Client: Which surface of the target, neuroglobin, does this minibinder cover?

Target: MESGMRLSGGQRALIRESWQRVSGSPVQHGLVLFTRLFDLDPDLLPLFQYNCKQFASPQECLSAPEFLDHIRKVMLVIDAAVSHLENLSCLEEYLCNLGKKHQAVGVKVESFSTVGESLLYMLEKCLGAAFSPEVQEAWSKLYNAVVKAMQRGWETLPEGD

Starting binder: GEEEEEEEERDAAIVFRIFFMILFGFDLEELEKLVDLLPHPKLKEFFQEILKRLKEFEEKKKKQ

Predicted complex (target, then binder):
């Protein structure tokens, strides 16, 4: 497994340090993330509905108060995950096993890869020169491990009917 | 055997729904129910911390 190696202590430190630069302005940076996400996968826009009203465009969605609250919550979850990187690393094998059970769900594993690309894009825009190859590699390794564990579980399902 | 397979199926369905809610649409009451049902202790503890932060965020919004 490409992502079978755990994050090093140095890589975890790079993730935590770079995240601190992002987490001070969570709405600003969350908007960068979701703008990129909608650019990469416009079919995700209809998933965001409030009071049964769909948004006509990504711009309308990104300015809606309900969506801005959603962004704040997403950024809180990422912040919590970064605070518990050691625990997340220990759960890799379990997540791989669980992933094999999601084959029939309407959201495909590829959507999580697009989320990861959008995260890296936001980090690059926020950090500029501080988004060194080492920082990029650490974040990529973390997110790819999560996606590949879910994908590996998906590929190894014993029954599919 | 069968008990272990049932727990894995429950965990898989619960975890995927949690990720879906985090990415696309929070329902805090449903999220709390899902976290309470997780059989894996370390996984539950991880999501309980996330749930705690989300509850604090929502409580601040209700103070108007």
């Amino acid at each position: 497994m490409e992502s079978g190696m755990r994050l090093s202590g140095g890589q975890r430190a790079l993730i935590r340090e770079s995240w601190q630069r992002v987490s001070g302005s969570p709405v600003q940076h969350g908007l960068v993330l979701f703008t990129r996400l909608f650019d990469l996968d416009p079919d995700l826009l209809p998933l965001f509905q409030y009071n049964c009203k769909q948004f006509a465009s990504p711009q309308e969605c990104l300015s809606a108060p309900e969506f801005l609250d959603h962004i704040r919550k997403v950024m809180l979850v990422i912040d919590a995950a970064v605070s518990h990187l050691e625990n997340l690393s220990c759960l890799e094998e379990y997540l791989c096993n669980l992933g094999k059970k999601h084959q029939a769900v309407g959201v495909k594993v590829e959507s999580f890869s697009t989320v990861g690309e959008s995260l890296l894009y936001m980090l690059e825009k926020c950090l500029g020169a501080a988004f060194s190859p080492e920082v990029q590699e650490a974040w990529s390794k973390l997110y790819n491990a999560v996606v590949k564990a879910m994908q590996r579980g998906w590929e190894t399902l014993p029954e599919g009917d | 055997g069968e008990e272990e397979e049932e727990e894995e199926e429950r965990d898989a369905a619960i975890v995927f729904r949690i990720f879906f809610m985090i990415l696309f649409g929070f329902d805090l009451e449903e999220l709390e129910k899902l976290v309470d049902l997780l059989p894996h202790p370390k996984l539950k503890e991880f999501f309980q911390e996330i749930l705690k932060r989300l509850k604090e965020f929502e409580e601040k919004k209700k103070k108007q």

Consultant: A mostly helical, largely hydrophobic one. The binder's first helix meets the target's Phe48, Tyr94, Phe112 and Met150, while its third follows the target helix from Asp69 to His84. Nothing here is measured; structures and outcomes alike are computed predictions.

Client: What's the binding outcome of F57Y?

Consultant: A predicted improvement, making this the running best. In the third helix, the new tyrosine keeps the ring's contacts with the target's Arg72, Lys73 and Leu76 and adds a hydrogen bond to Asp69. Pairing a hydroxyl with that carboxylate probably explains the gain.

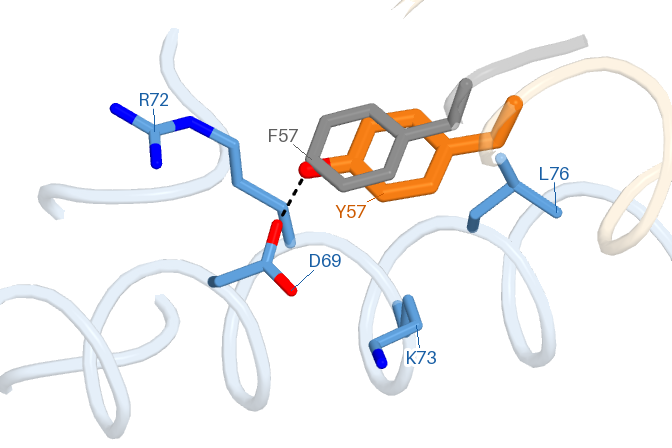
F57Y, with the old side chain gray, the new one orange, and target residues Asp69, Arg72, Lys73 and Leu76 blue. Dashes in these pictures mark polar contacts in a single prediction; some don't hold up in repeat predictions, and the text doesn't count them.

Client: Do F16V, R17L, F19V and G25T leave affinity intact?

Consultant: No, predicted affinity drops sharply. Shrinking two first-helix rings to valine loses their contacts with the target's Phe112, Val146 and Leu157, and binder position 17 also leaves Leu157. Poorer hydrophobic filling is plausible, though no mutation is isolated.

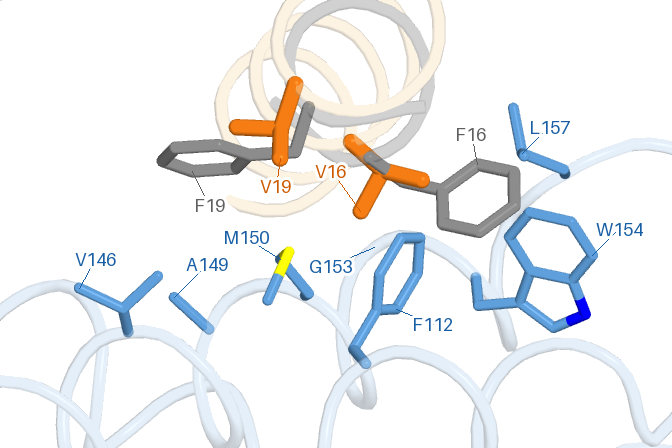
F16V and F19V beside target Phe112, Val146, Met150 and Trp154.

Client: Tell me whether the E9V, R53H, L54Y, Y57R mutant gains or loses affinity.

Consultant: It loses affinity in the model. Binder Arg57 pairs with the target's Asp79 but gives up the hydrogen bond to Asp69, and binder Val9 cannot keep glutamate's salt bridge to target Arg152.

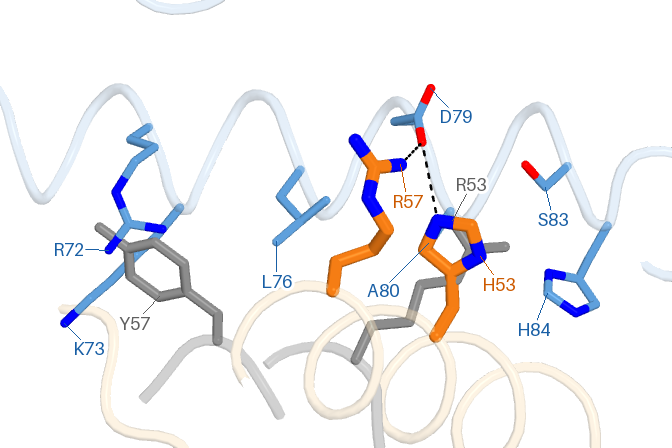
R53H and Y57R near target Leu76, Asp79 and His84.

Client: Is the binder worse than the running best after E8L, H40I, R53H and L54D?

Consultant: Yes, it is predicted to bind far worse, and it cannot be placed reliably. One possible cause is the charge on binder Asp54, where leucine lay against the target's Leu76 and Val77.

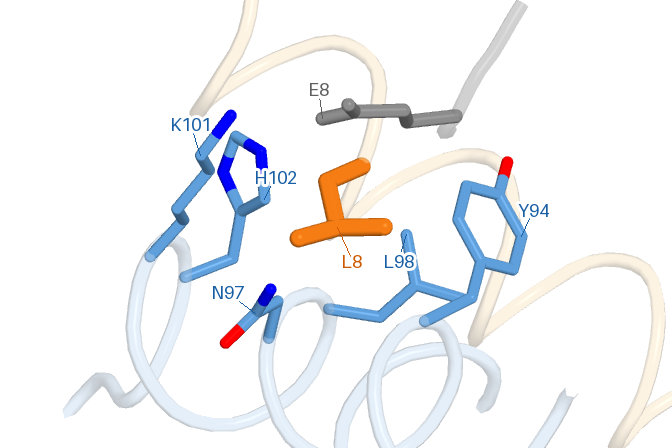
E8L, laid onto the earlier pose, near target Tyr94, Leu98 and Lys101.

Client: Does H40W make the binder stickier?

Consultant: No, less sticky by prediction. Either ring at this loop position touches the target's Tyr94, but binder Glu8 loses Tyr94 and its salt bridge to target Lys101. The bulkier tryptophan may disturb its surroundings.

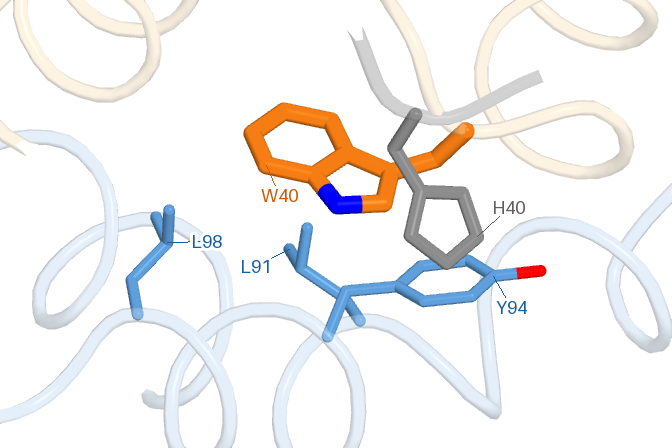
H40W beside target Leu91, Tyr94 and Leu98.

Client: Could you tell me whether D11R, A13I, L23M and H40M improve affinity?

Consultant: No, computed affinity falls steeply. In the first helix, Arg11 lacks aspartate's hydrogen bond to the target's Tyr94, and Met23 lacks leucine's contact with target Phe112. Either could contribute.

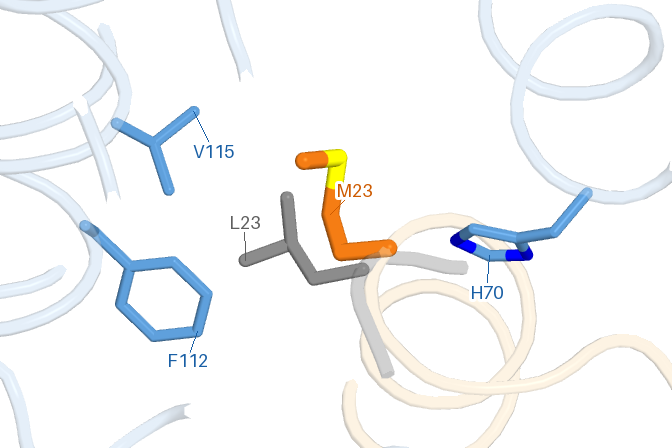
L23M with target His70, Phe112 and Val115.

Client: What does L54A do to binding?

Consultant: It brings a large predicted reduction. This third-helix leucine rests against the target's Lys73, Leu76 and Val77, whereas alanine holds none of them steadily. A lone methyl group seems too short to cover that patch.

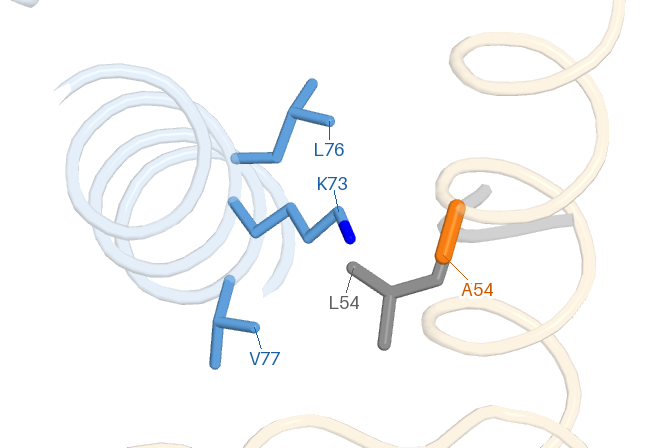
L54A facing target Lys73, Leu76 and Val77.

Client: Does affinity survive D11V, A12Q, H40L and L54M?

Consultant: No, modelled affinity drops heavily, and the binder sits differently. Its residues 11 and 12 now meet the target's Trp154, the hydrogen bond to target Tyr94 disappears, and binder Met54 misses target Val77.

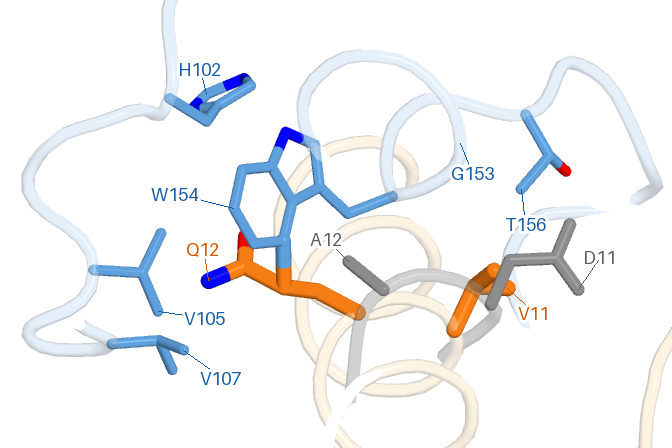
A12Q and D11V near target Val105 and Trp154, with the old binder laid onto the new pose.

Client: Does the E7D, F16L, F24R, R53G mutant gain or lose affinity?

Consultant: Neither; predicted affinity is about unchanged, so the running best stays. Binder Leu16 keeps phenylalanine's partners. Binder Arg24 trades hydrophobic contacts for hydrogen bonds to the target's Leu47 and Tyr50, while glycine at 53 forfeits the salt bridge to target Asp79. Those losses may be minor or offset.

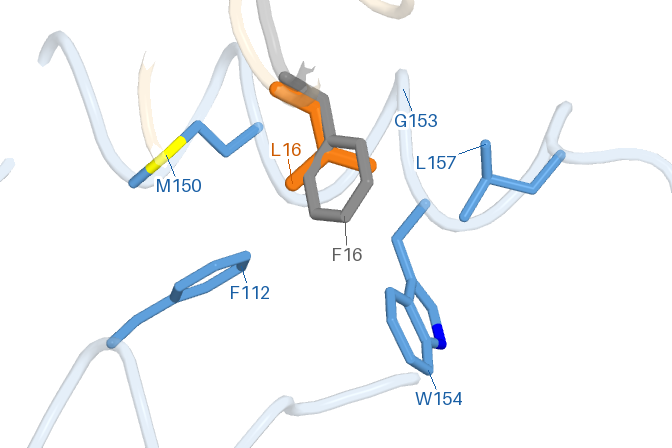
F16L among target Phe112, Met150, Trp154 and Leu157.

Client: Is the L38I mutant a worse binder than the running best?

Consultant: Yes, it is expected to bind worse. Neither side chain at this loop position steadily touches the target. Contacts fade elsewhere, including binder Leu54 with target Leu76, but nothing local explains why.

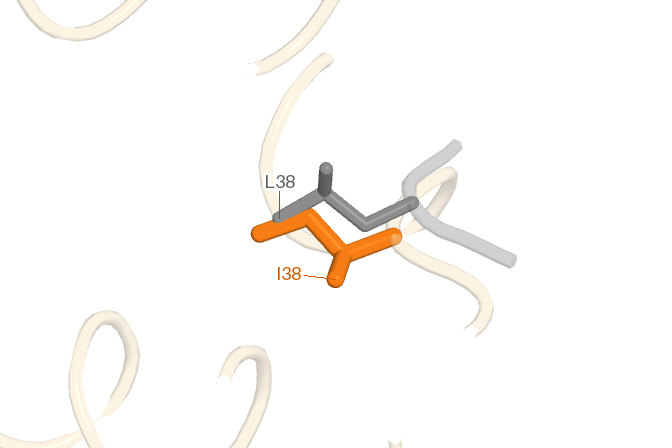
L38I, with no target residue close enough to draw.

Client: Do V15M, F16Y, F20Q and H40Q make it stickier?

Consultant: Yes, stickier in the model, and all four enter the running best. The longer binder Met15 reaches the target's Leu95 and Met150, while binder Tyr16 moves from the Phe112 patch to target Val107. Backbone hydrogen bonds also appear from binder Ile22 and Phe24 to target His70 and Tyr50. No single mutation can take the credit.

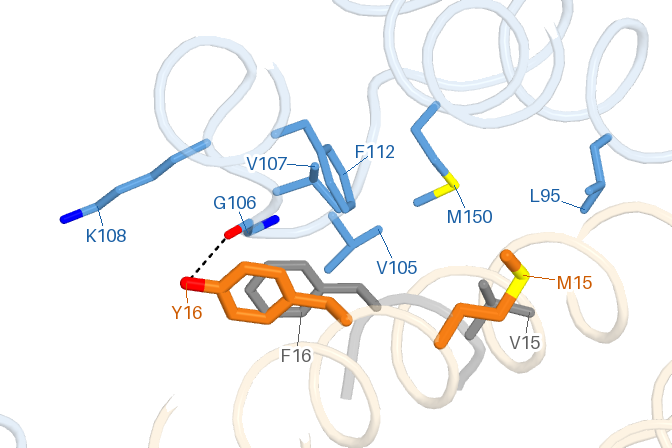
F16Y and V15M near target Leu95, Val107, Phe112 and Met150.

Client: Can you say whether G25W, K42Y, I50V and L54R improve affinity?

Consultant: No, predicted affinity plunges, with no dependable bound arrangement to inspect. Replacing a loop glycine near the target's His70 with tryptophan could cause crowding, and binder Arg54 could repel target Lys73.

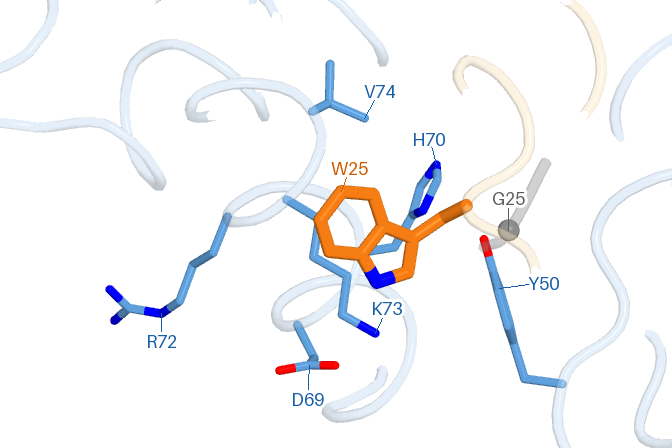
G25W, laid onto the earlier pose, near target Tyr50, His70 and Lys73.

Client: What's the outcome of M15E, Y16L, M21I and F46L?

Consultant: A large reduction in predicted binding. Binder Glu15 pairs with the target's Lys101 but abandons Leu95 and Met150, and binder Leu46 loses target Ala81 and Leu88. The new salt bridge apparently cannot repay the combined losses.

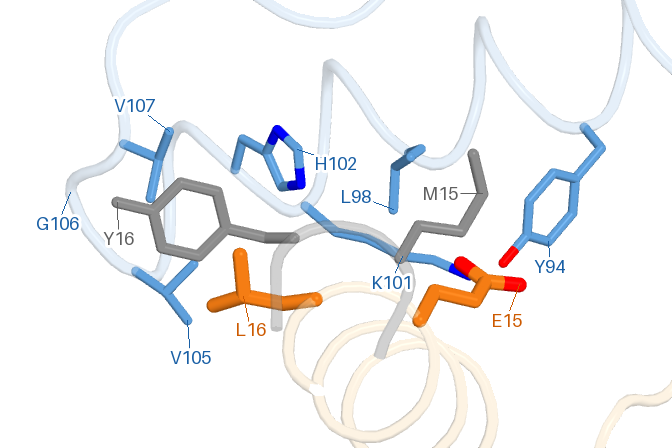
Y16L and M15E near target Tyr94, Lys101, His102 and Val105.

Client: Do Y16Q, I22F, F24Y and Q40I leave affinity intact?

Consultant: Yes, computed affinity is intact, though these mutations are not carried forward. At the end of the first helix, Phe22 adds the target's Ile78 and Tyr24 loses target Leu44. Both keep their backbone hydrogen bonds, so the changes may roughly balance.

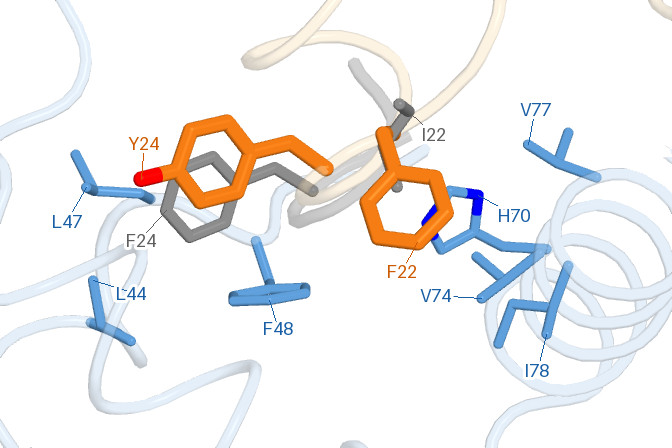
F24Y and I22F beside target Leu47, Phe48, Val74 and Ile78.

Client: Tell me whether F46K, I50L, L54I and Y57F gain or lose affinity.

Consultant: They lose a great deal of predicted affinity, and the binder's placement becomes uncertain. Binder Phe57 lacks the hydroxyl that bonded to target Asp69, and lysine at 46 puts charge where a ring met target Ala81 and Leu88. Both are plausible costs.

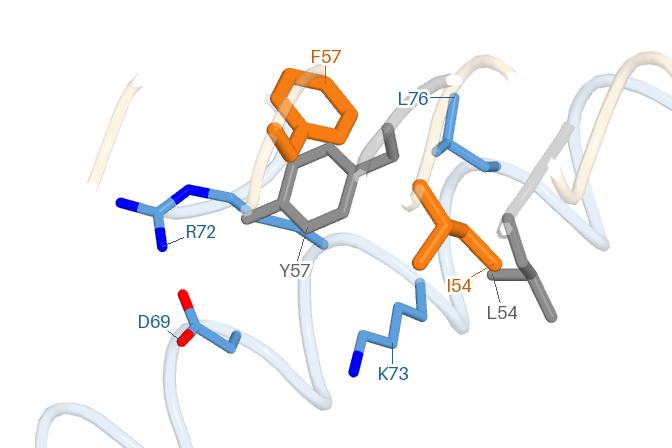
Y57F and L54I with target Asp69, Arg72, Lys73 and Leu76.

Client: Is it worse than the running best after P39A, K42L, E49D and I50V?

Consultant: No, it is predicted to bind better and becomes the running best. In the third helix, Leu42 adds the target's Asn87 alongside Leu91, and the shorter Asp49 gains a hydrogen bond to target His84. These may outweigh binder Val50 merely grazing target Val77. Binder position 39 has no lasting contact either way.

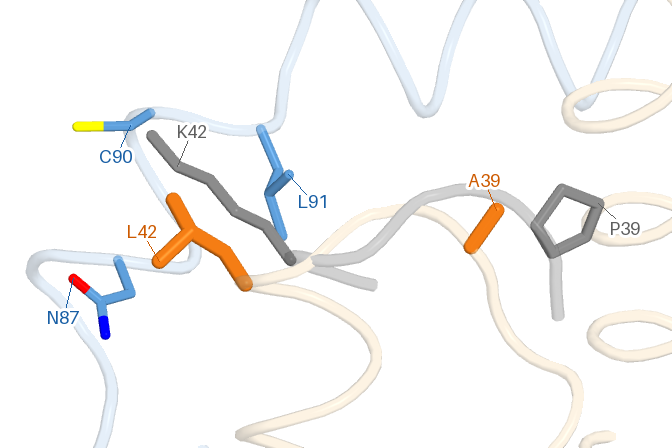
K42L and P39A with target Asn87, Cys90 and Leu91.

Client: Does L43F make it stickier?

Consultant: No, less sticky as modelled. The third-helix ring keeps the target's Leu91 and adds Tyr94, yet binder Glu8 loses its salt bridge to target Lys101, and binder Phe24 its bond to target Tyr50. Extra bulk may nudge the first helix.

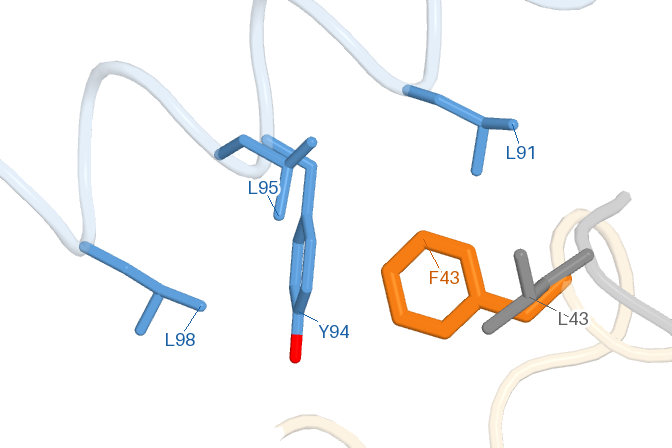
L43F beside target Leu91, Tyr94, Leu95 and Leu98.

Client: Could you say whether A12F, I22F, F46N and R53Y improve affinity?

Consultant: No, expected affinity drops greatly. Binder Phe12 finds new partners, including the target's Leu95, but polar Asn46 gives up target Ala80, Ala81, His84 and Leu88. Binder position 22 also loses its backbone bond to target His70, although that bond survives I22F in the earlier combination.

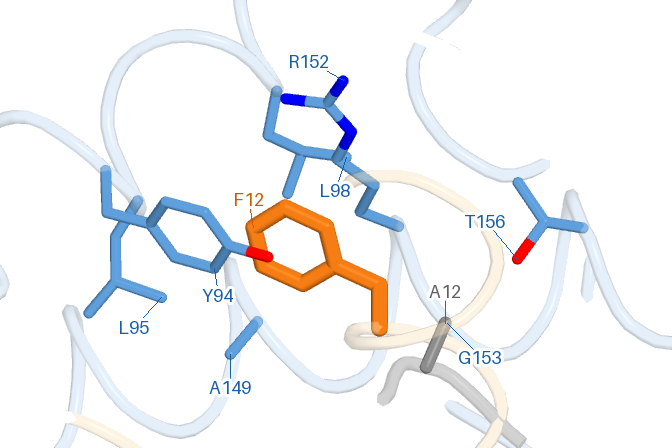
A12F among target Tyr94, Leu95, Ala149 and Arg152.

Client: What's the binding outcome of A13M, E29D, Q40N and F47Y?

Consultant: No meaningful predicted shift, so the running best stands. Binder Asn40 keeps the target's Tyr94 while losing Leu91. The other positions have little or no target contact, which may explain the tolerance.

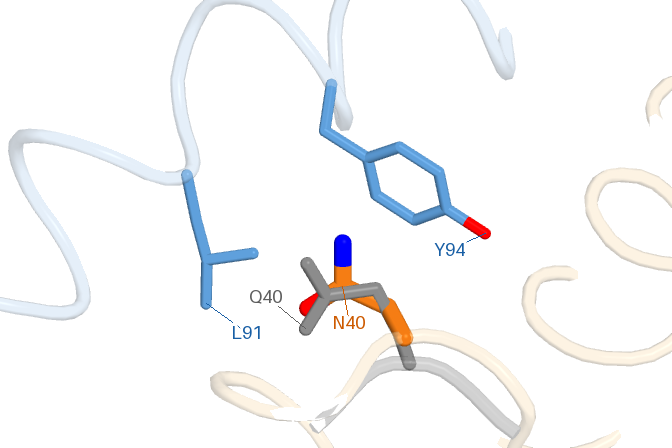
Q40N beside target Leu91 and Tyr94.

Client: Which design is best overall?

Consultant: The one carrying F57Y, then V15M, F16Y, F20Q and H40Q, then P39A, K42L, E49D and I50V. It is predicted to bind far better than the start, with a confidently modelled interface.

Final binder: GEEEEEEEERDAAIMYRIFQMILFGFDLEELEKLVDLLAQPLLKEFFQDVLKRLKEYEEKKKKQ

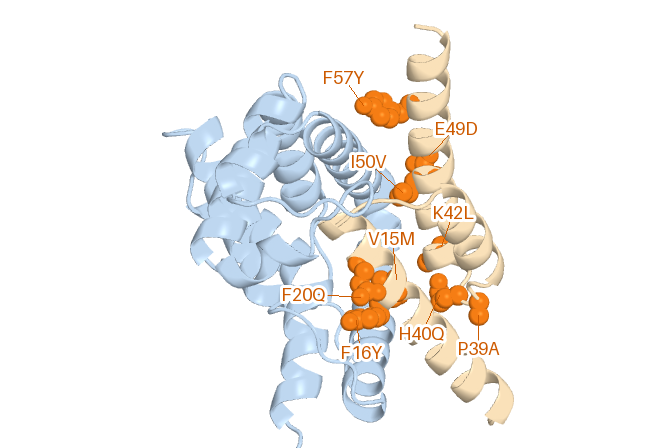
The final complex, with the target pale blue, the binder pale orange, and side chains that differ from the start as orange spheres.

Client: What does this target want from a binder?

Consultant: The predictions favor well-fitted hydrophobic side chains flanked by polar bonds. The clearest evidence comes from single mutations: tyrosine at binder position 57, bonding to target Asp69, and leucine at 54, against target Lys73 and Leu76. Every mutant replacing that leucine fares worse.

Grouped mutations suggest, less firmly, phenylalanine at binder positions 19 and 46 for hydrophobic cover, methionine at 15 for reach, and aspartate at 11 for target Tyr94. Binder Leu42 and Asp49 appear to suit the target's stretch from His84 to Leu91. The favored design also keeps backbone bonds from positions 22 to 24 to target His70 and Tyr50, and a salt bridge from its Glu8 to target Lys101.

The predictions disfavor tryptophan at binder position 40, phenylalanine at 43, isoleucine at 38, and combinations putting charge at 15, 46 or 54. A larger side chain that adds a local contact can still cost contacts elsewhere, so judge each mutation across the whole interface.